User: The target is an FTP domain-containing protein from Calotrichaceae, and the binder is a 65-residue minibinder.

Target: MIKHLMIALSITALTGLSPATGANQTNLSSEKLSLAQSRTKQTPKASLVSHTKARLGGISLSMTEAQVRRILGRPKSVRNENSPAVGKLRFLQYQDISVGLVEDVNKPNSFSVYRFSTKSRRYSTPDGIRVGDNRAKVIKAYGQVSPRSRDRKTYLSYQIDLQDIPAALIFEIEAGRVTEISCIEQLT

Starting design: MEKRESRIKGWELVGPERTDDTTVWYYQNKENPDELEAIVWKDGLFYSVKITKDGKKKAKILYSI

How does this design sit?

Expert: Its strands meet two regions. Binder Val24, Tyr26, Val40, Tyr47 and Val49 lie against a hydrophobic stretch near the target's N-terminus, including Leu9, Ile11, Leu14 and Leu17. Binder Trp25, Ile39, Trp41 and Phe46 cover the surface around target Gln159, Pro166 and Gln186. These structures and all the effects that follow come from a prediction model, not measurement, and real binding may differ.

User: Would Lys57Tyr strengthen how the binder grips the target?

Expert: Yes, it strengthens predicted binding and becomes the incumbent, the best design so far and the base for further mutation. On the binder's fifth strand, lysine only grazes target Ala13, whereas tyrosine rests against Leu9, Leu17 and Leu28. An aromatic ring probably suits these leucines better than a charge. Binder Lys42 also gains contact with target Thr15 and Leu17.

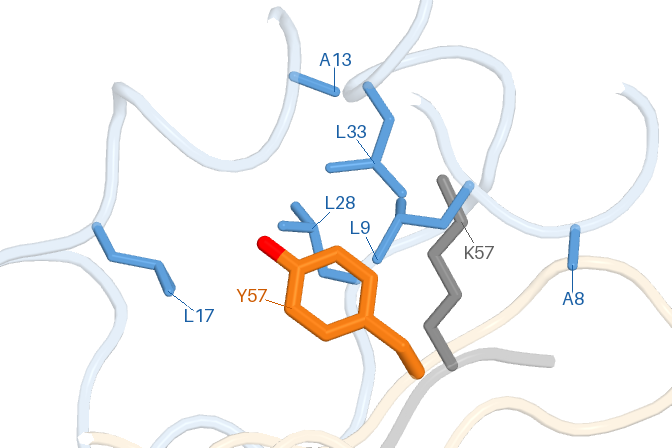
Lys57Tyr, with the old side chain gray, the new one orange, and target residues including Leu9, Leu17 and Leu28 blue. Each close-up shows one of several predicted models, with close polar atoms joined by dashes; the text follows the consensus of the predictions, so the two can differ.

User: Does binding survive Lys58Leu intact?

Expert: Yes, predicted binding is about the same, so the incumbent stays. Leucine settles against target Gln25, which lysine only brushes, but that polar neighbor probably offers little hydrophobic reward.

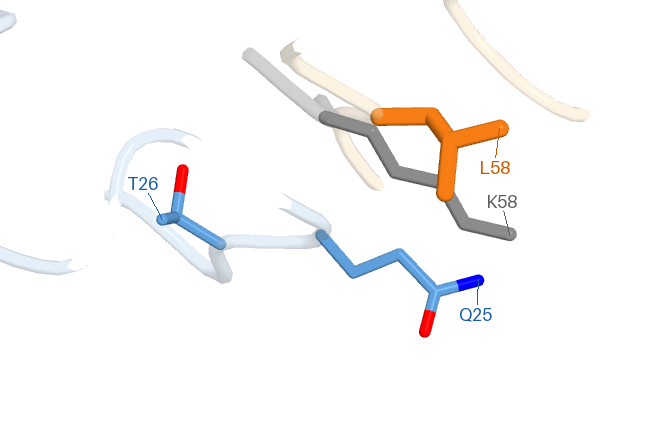
Lys58Leu beside target Gln25 and Thr26.

User: Would Lys42Ile be considered an affinity-maturing change?

Expert: No, it erodes predicted affinity. This third-strand lysine hydrogen-bonds to the backbone of target Thr15 and lies along Leu17. Isoleucine's side chain cannot make that bond; it meets target Ala13 instead, and the binder shifts. The lysine may help hold this stretch in register.

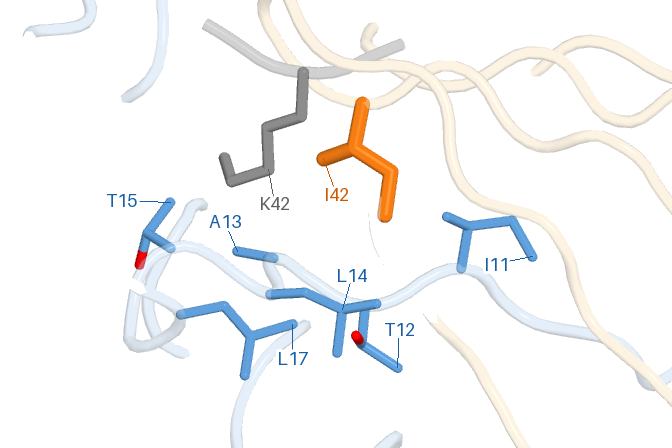
Lys42Ile with target Ala13, Thr15 and Leu17.

User: Would Ile8Met/Lys56Ser/Leu62Asn be a gain or a loss for binding?

Expert: A predicted gain, and all three mutations join the incumbent. In a binder loop, Asn62 trades leucine's packing against target Gln186 and Thr188 for a hydrogen bond to the Thr188 backbone. Met8 touches target Thr188 as isoleucine does, and position 56 has no lasting contact either way. Binder Lys9 adds a backbone hydrogen bond with target Ala85. The new bonds may help, but no single mutation can take the credit.

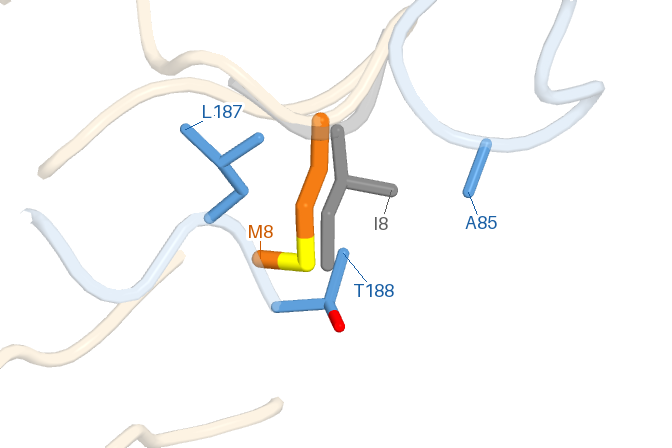
Ile8Met near target Ala85, Leu187 and Thr188.

User: If we introduce Arg7Lys, should we expect the binder to improve?

Expert: No, expect no meaningful change, so arginine stays. In this binder loop, arginine forms salt bridges with target Asp104 and Glu185. Lysine keeps the Glu185 bridge and the packing against target Val102 and Leu187, which appears sufficient.

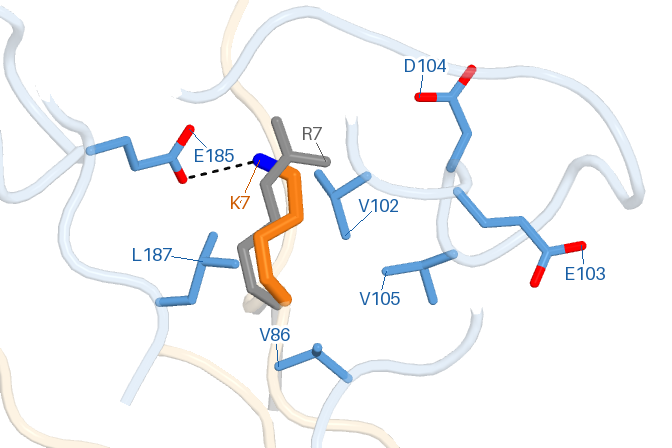
Arg7Lys among target Val102, Asp104, Glu185 and Leu187.

User: Tell me whether Lys58Ile affects binding.

Expert: It doesn't appear to in the prediction, and the incumbent stands. Lysine has no steady partner here, and isoleucine only skims target Gln25 and Thr26, suggesting a peripheral position.

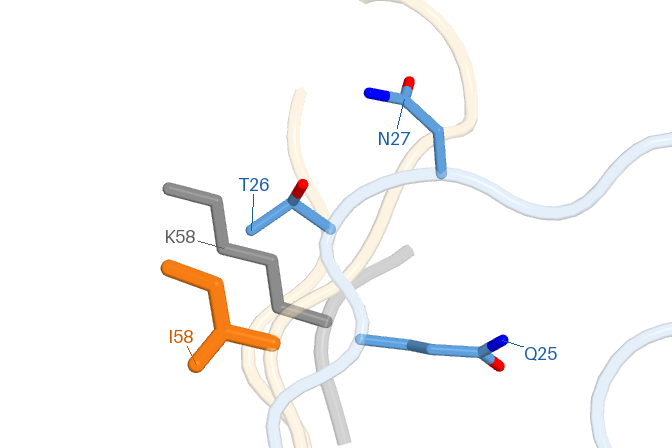
Lys58Ile near target Gln25, Thr26 and Asn27.

User: Would Asp43Tyr/Ile51Val/Tyr63Lys tighten the grip?

Expert: No, the modelled grip weakens. Binder loop residue 43 gives up hydrogen bonds to target Thr43 and Arg148 to lie against Leu17 and Pro19. Lys63 loses tyrosine's contact with target Arg150, perhaps through charge repulsion, while the smaller Val51 still reaches target Leu9. This round cannot separate their effects.

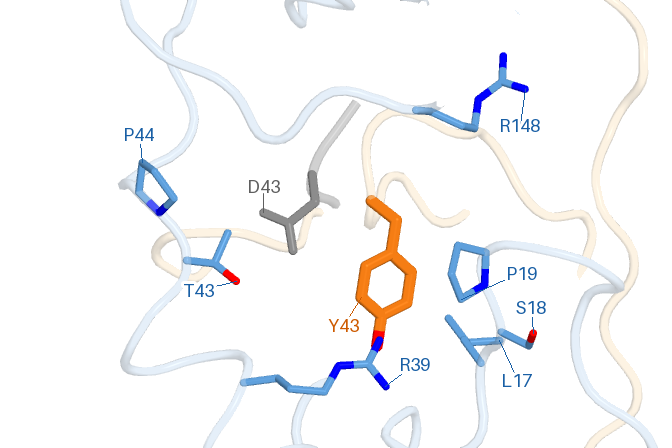
Asp43Tyr with target Leu17, Pro19, Thr43 and Arg148.

User: Does binding come through Thr19Leu/Val40Tyr/Ser64Val intact?

Expert: No, predicted binding weakens sharply. The binder moves, with position 19 losing target Ile11 and position 40 losing target Leu17. Binder Ser64 hydrogen-bonds to target Gln186 and, through its backbone, Arg115; valine leans on Ile170 instead. Lost hydrogen bonds and excess bulk at 40 are both plausible causes.

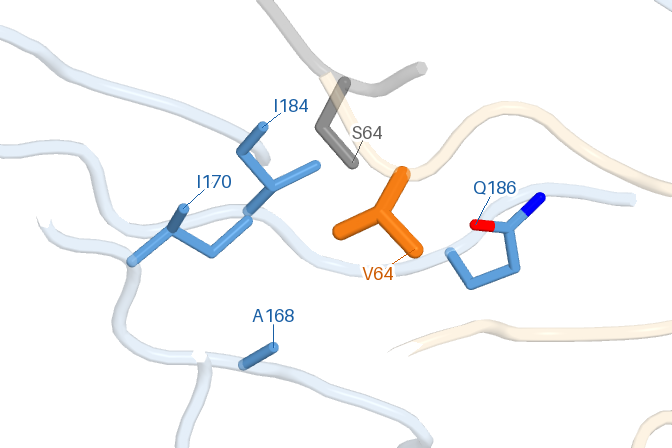
Ser64Val with target Ile170, Ile184 and Gln186.

User: Would Leu36Met count as affinity maturation?

Expert: No, computed affinity stays flat, and leucine remains. From the binder's third strand, leucine grazes target Met6, Ile7 and Ala8, and methionine just Ile7, so neither seems to contribute much.

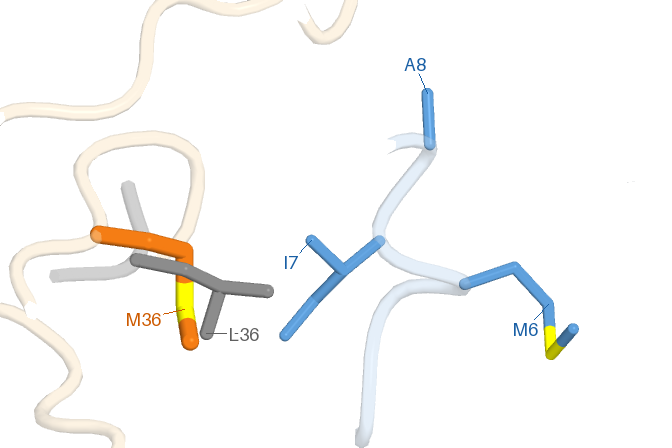
Leu36Met beside target Met6, Ile7 and Ala8.

User: Is Glu17Pro a gain or a loss?

Expert: A predicted loss. This first-strand glutamate hydrogen-bonds to target His4 and touches Ile11; proline keeps only Ile11. Lacking a backbone amide hydrogen, proline may also disturb the strand. Binder Tyr26 loses its hydrogen bond to the target's Ile11 backbone as well.

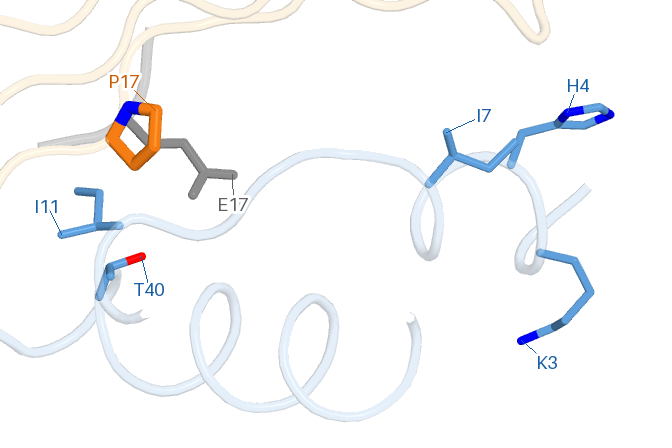
Glu17Pro with target His4, Ile7 and Ile11.

User: Should we expect improvement from Trp25Leu/Gly55Leu/Ile61Phe?

Expert: No, expect a steep decline. In the incumbent, Trp25 covers target Asp164, Ile165 and Pro166, Gly55 brushes target Ala8 and Leu9, and Ile61 meets target Pro19 and Ala23. The mutant cannot be placed reliably, so there are no new contacts to explain the result. Losing the broad tryptophan ring is one possible cause.

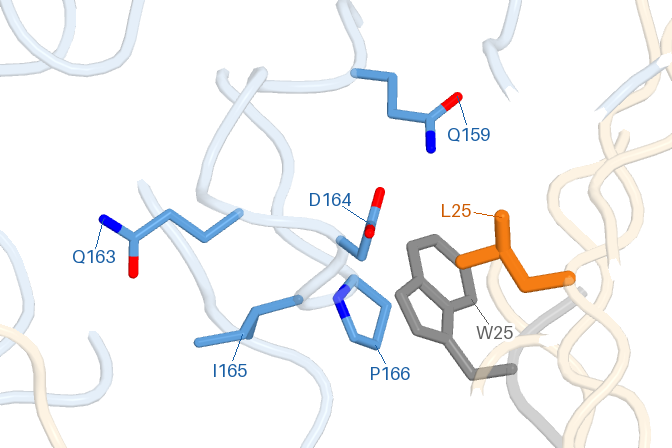
Trp25Leu with target Asp164, Ile165 and Pro166.

User: Tell me whether Glu17Met/Thr23Gly/Lys42Gln affects binding.

Expert: It seems to: predicted binding weakens greatly. Met17 exchanges target His4 and Ile11 for Ile7, Gly23 loses threonine's hydrogen bond to target Gln159, and Gln42 loses target Thr15 and Leu17. The binder shifts, plausibly because polar anchors disappear from both regions at once.

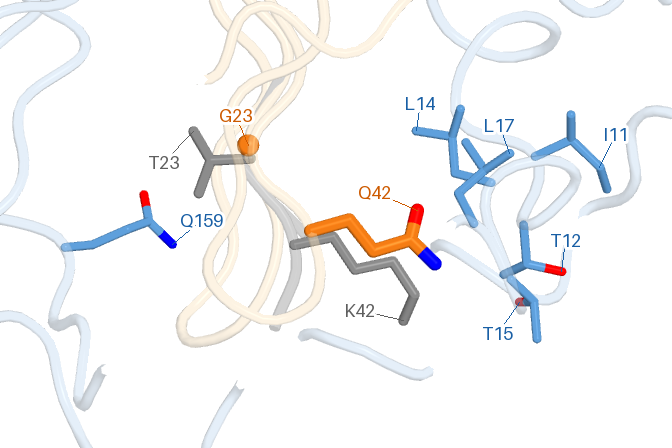
Lys42Gln and Thr23Gly with target Thr15, Leu17 and Gln159.

User: Would Tyr47Met/Tyr57Ala/Ser64Phe strengthen the binder's hold?

Expert: No, the predicted hold weakens. Met47 keeps target Leu17 but loses the hydrogen bond to the Ser18 backbone. Ala57 forms a backbone bond with target Leu28 but gives up the ring's packing against Leu9, Leu14 and Leu17. Phe64 replaces serine's hydrogen bonds with contact to target Ile170. New hydrogen bonds elsewhere apparently fail to compensate.

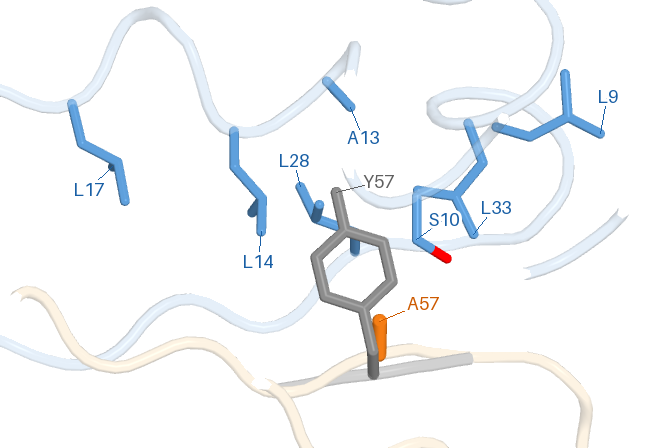
Tyr57Ala among target Leu9, Leu14, Leu17 and Leu28.

User: Would Arg18Asn mature affinity?

Expert: No, predicted affinity stays level, and the incumbent holds. On the binder's first strand, arginine only skims target Ile11 and Gln159, and asparagine only Ile11, so little seems at stake.

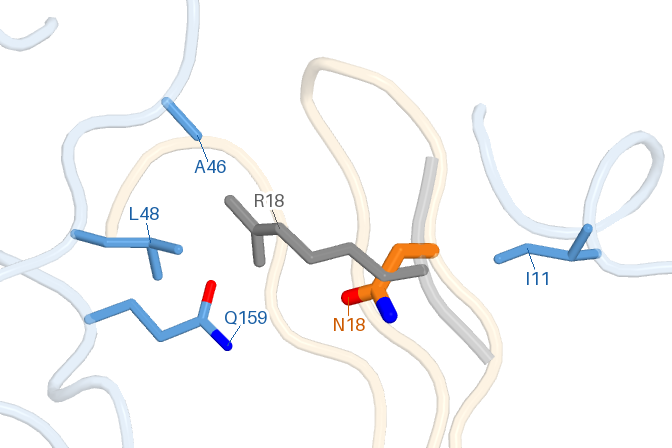
Arg18Asn near target Ile11 and Gln159.

User: Would Leu36Met/Lys42Asp/Tyr57Leu be a gain or a loss?

Expert: A loss for predicted binding. Asp42 forms salt bridges with target Arg39 and Lys41 but loses the Thr15 backbone bond. Leu57 leaves target Leu9, Leu14 and Leu17 for Ser10, Ile11, Leu28 and Leu33, and the binder repositions. Since Leu36Met alone is neutral, suspicion falls on the other two mutations.

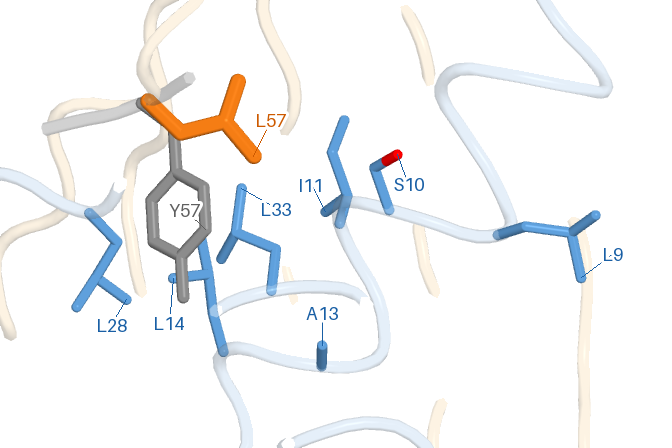
Tyr57Leu with target Leu9, Ser10, Ile11 and Leu33.

User: If we introduce Leu13Ser/Ile39Thr/Trp41Glu, should the binder improve?

Expert: No, expect a large decline. Binder Trp41 spans target Ser157, Tyr158, Gln159 and Ala168; glutamate instead offers a hydrogen bond to Gln159 and a salt bridge to target Lys45. Thr39 loses target Thr188, and Ser13 scarcely reaches target Asp164, where leucine rests. Together, these polar side chains probably cannot replace the lost packing.

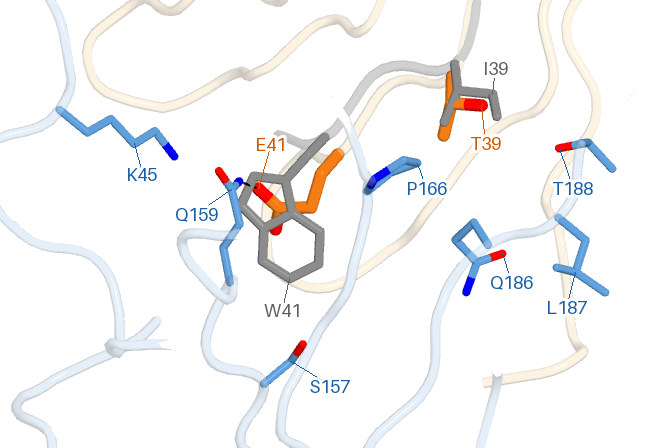
Trp41Glu and Ile39Thr with target Lys45, Gln159, Pro166 and Thr188.

User: Which design comes out best?

Expert: The one carrying Ile8Met/Lys56Ser/Tyr57/Leu62Asn, where Tyr57 comes from the first round's Lys57Tyr and the rest from the fourth round. It is predicted to bind far better than the start, with a confidently modelled interface.

Final design: MEKRESRMKGWELVGPERTDDTTVWYYQNKENPDELEAIVWKDGLFYSVKITKDGSYKAKINYSI

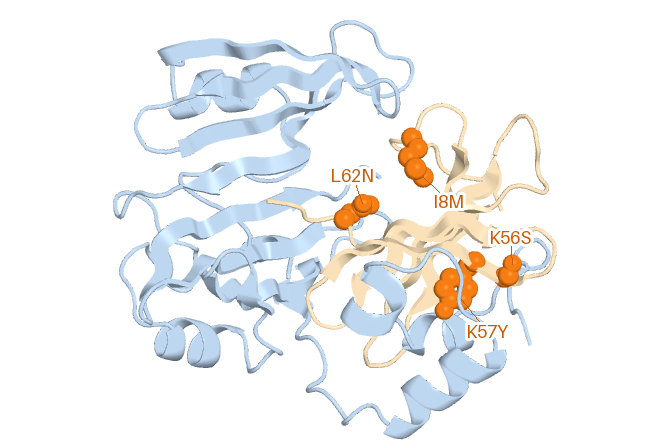
The final complex, with the target pale blue, the binder pale orange, and side chains that differ from the start as orange spheres.

User: What does this target want from a binder?

Expert: The predictions favor hydrophobic cover for the target's N-terminal leucines, especially from an aromatic ring at binder position 57, supported by Tyr26 and Tyr47. They also favor hydrogen bonds along that stretch, from binder Lys42 to the target's Thr15 backbone and from binder Glu17 to target His4. Single mutations support the choices at 57, 42 and 17.

Around target Gln159, Pro166 and Gln186, the favored design keeps large nonpolar side chains at binder Trp25, Ile39, Trp41 and Phe46, with small hydrogen-bonding ones nearby at Thr23, Asp43, Asn62 and Ser64. That evidence comes from combined mutations, and Phe46 is untested. Either arginine or lysine serves at binder position 7, facing target Glu185, while the swaps tried alone at 18, 36 and 58 change little.

The predictions argue against proline at binder position 17, replacing Lys42, and combinations that shrink the interface aromatics or put a hydrophobic side chain in place of Ser64.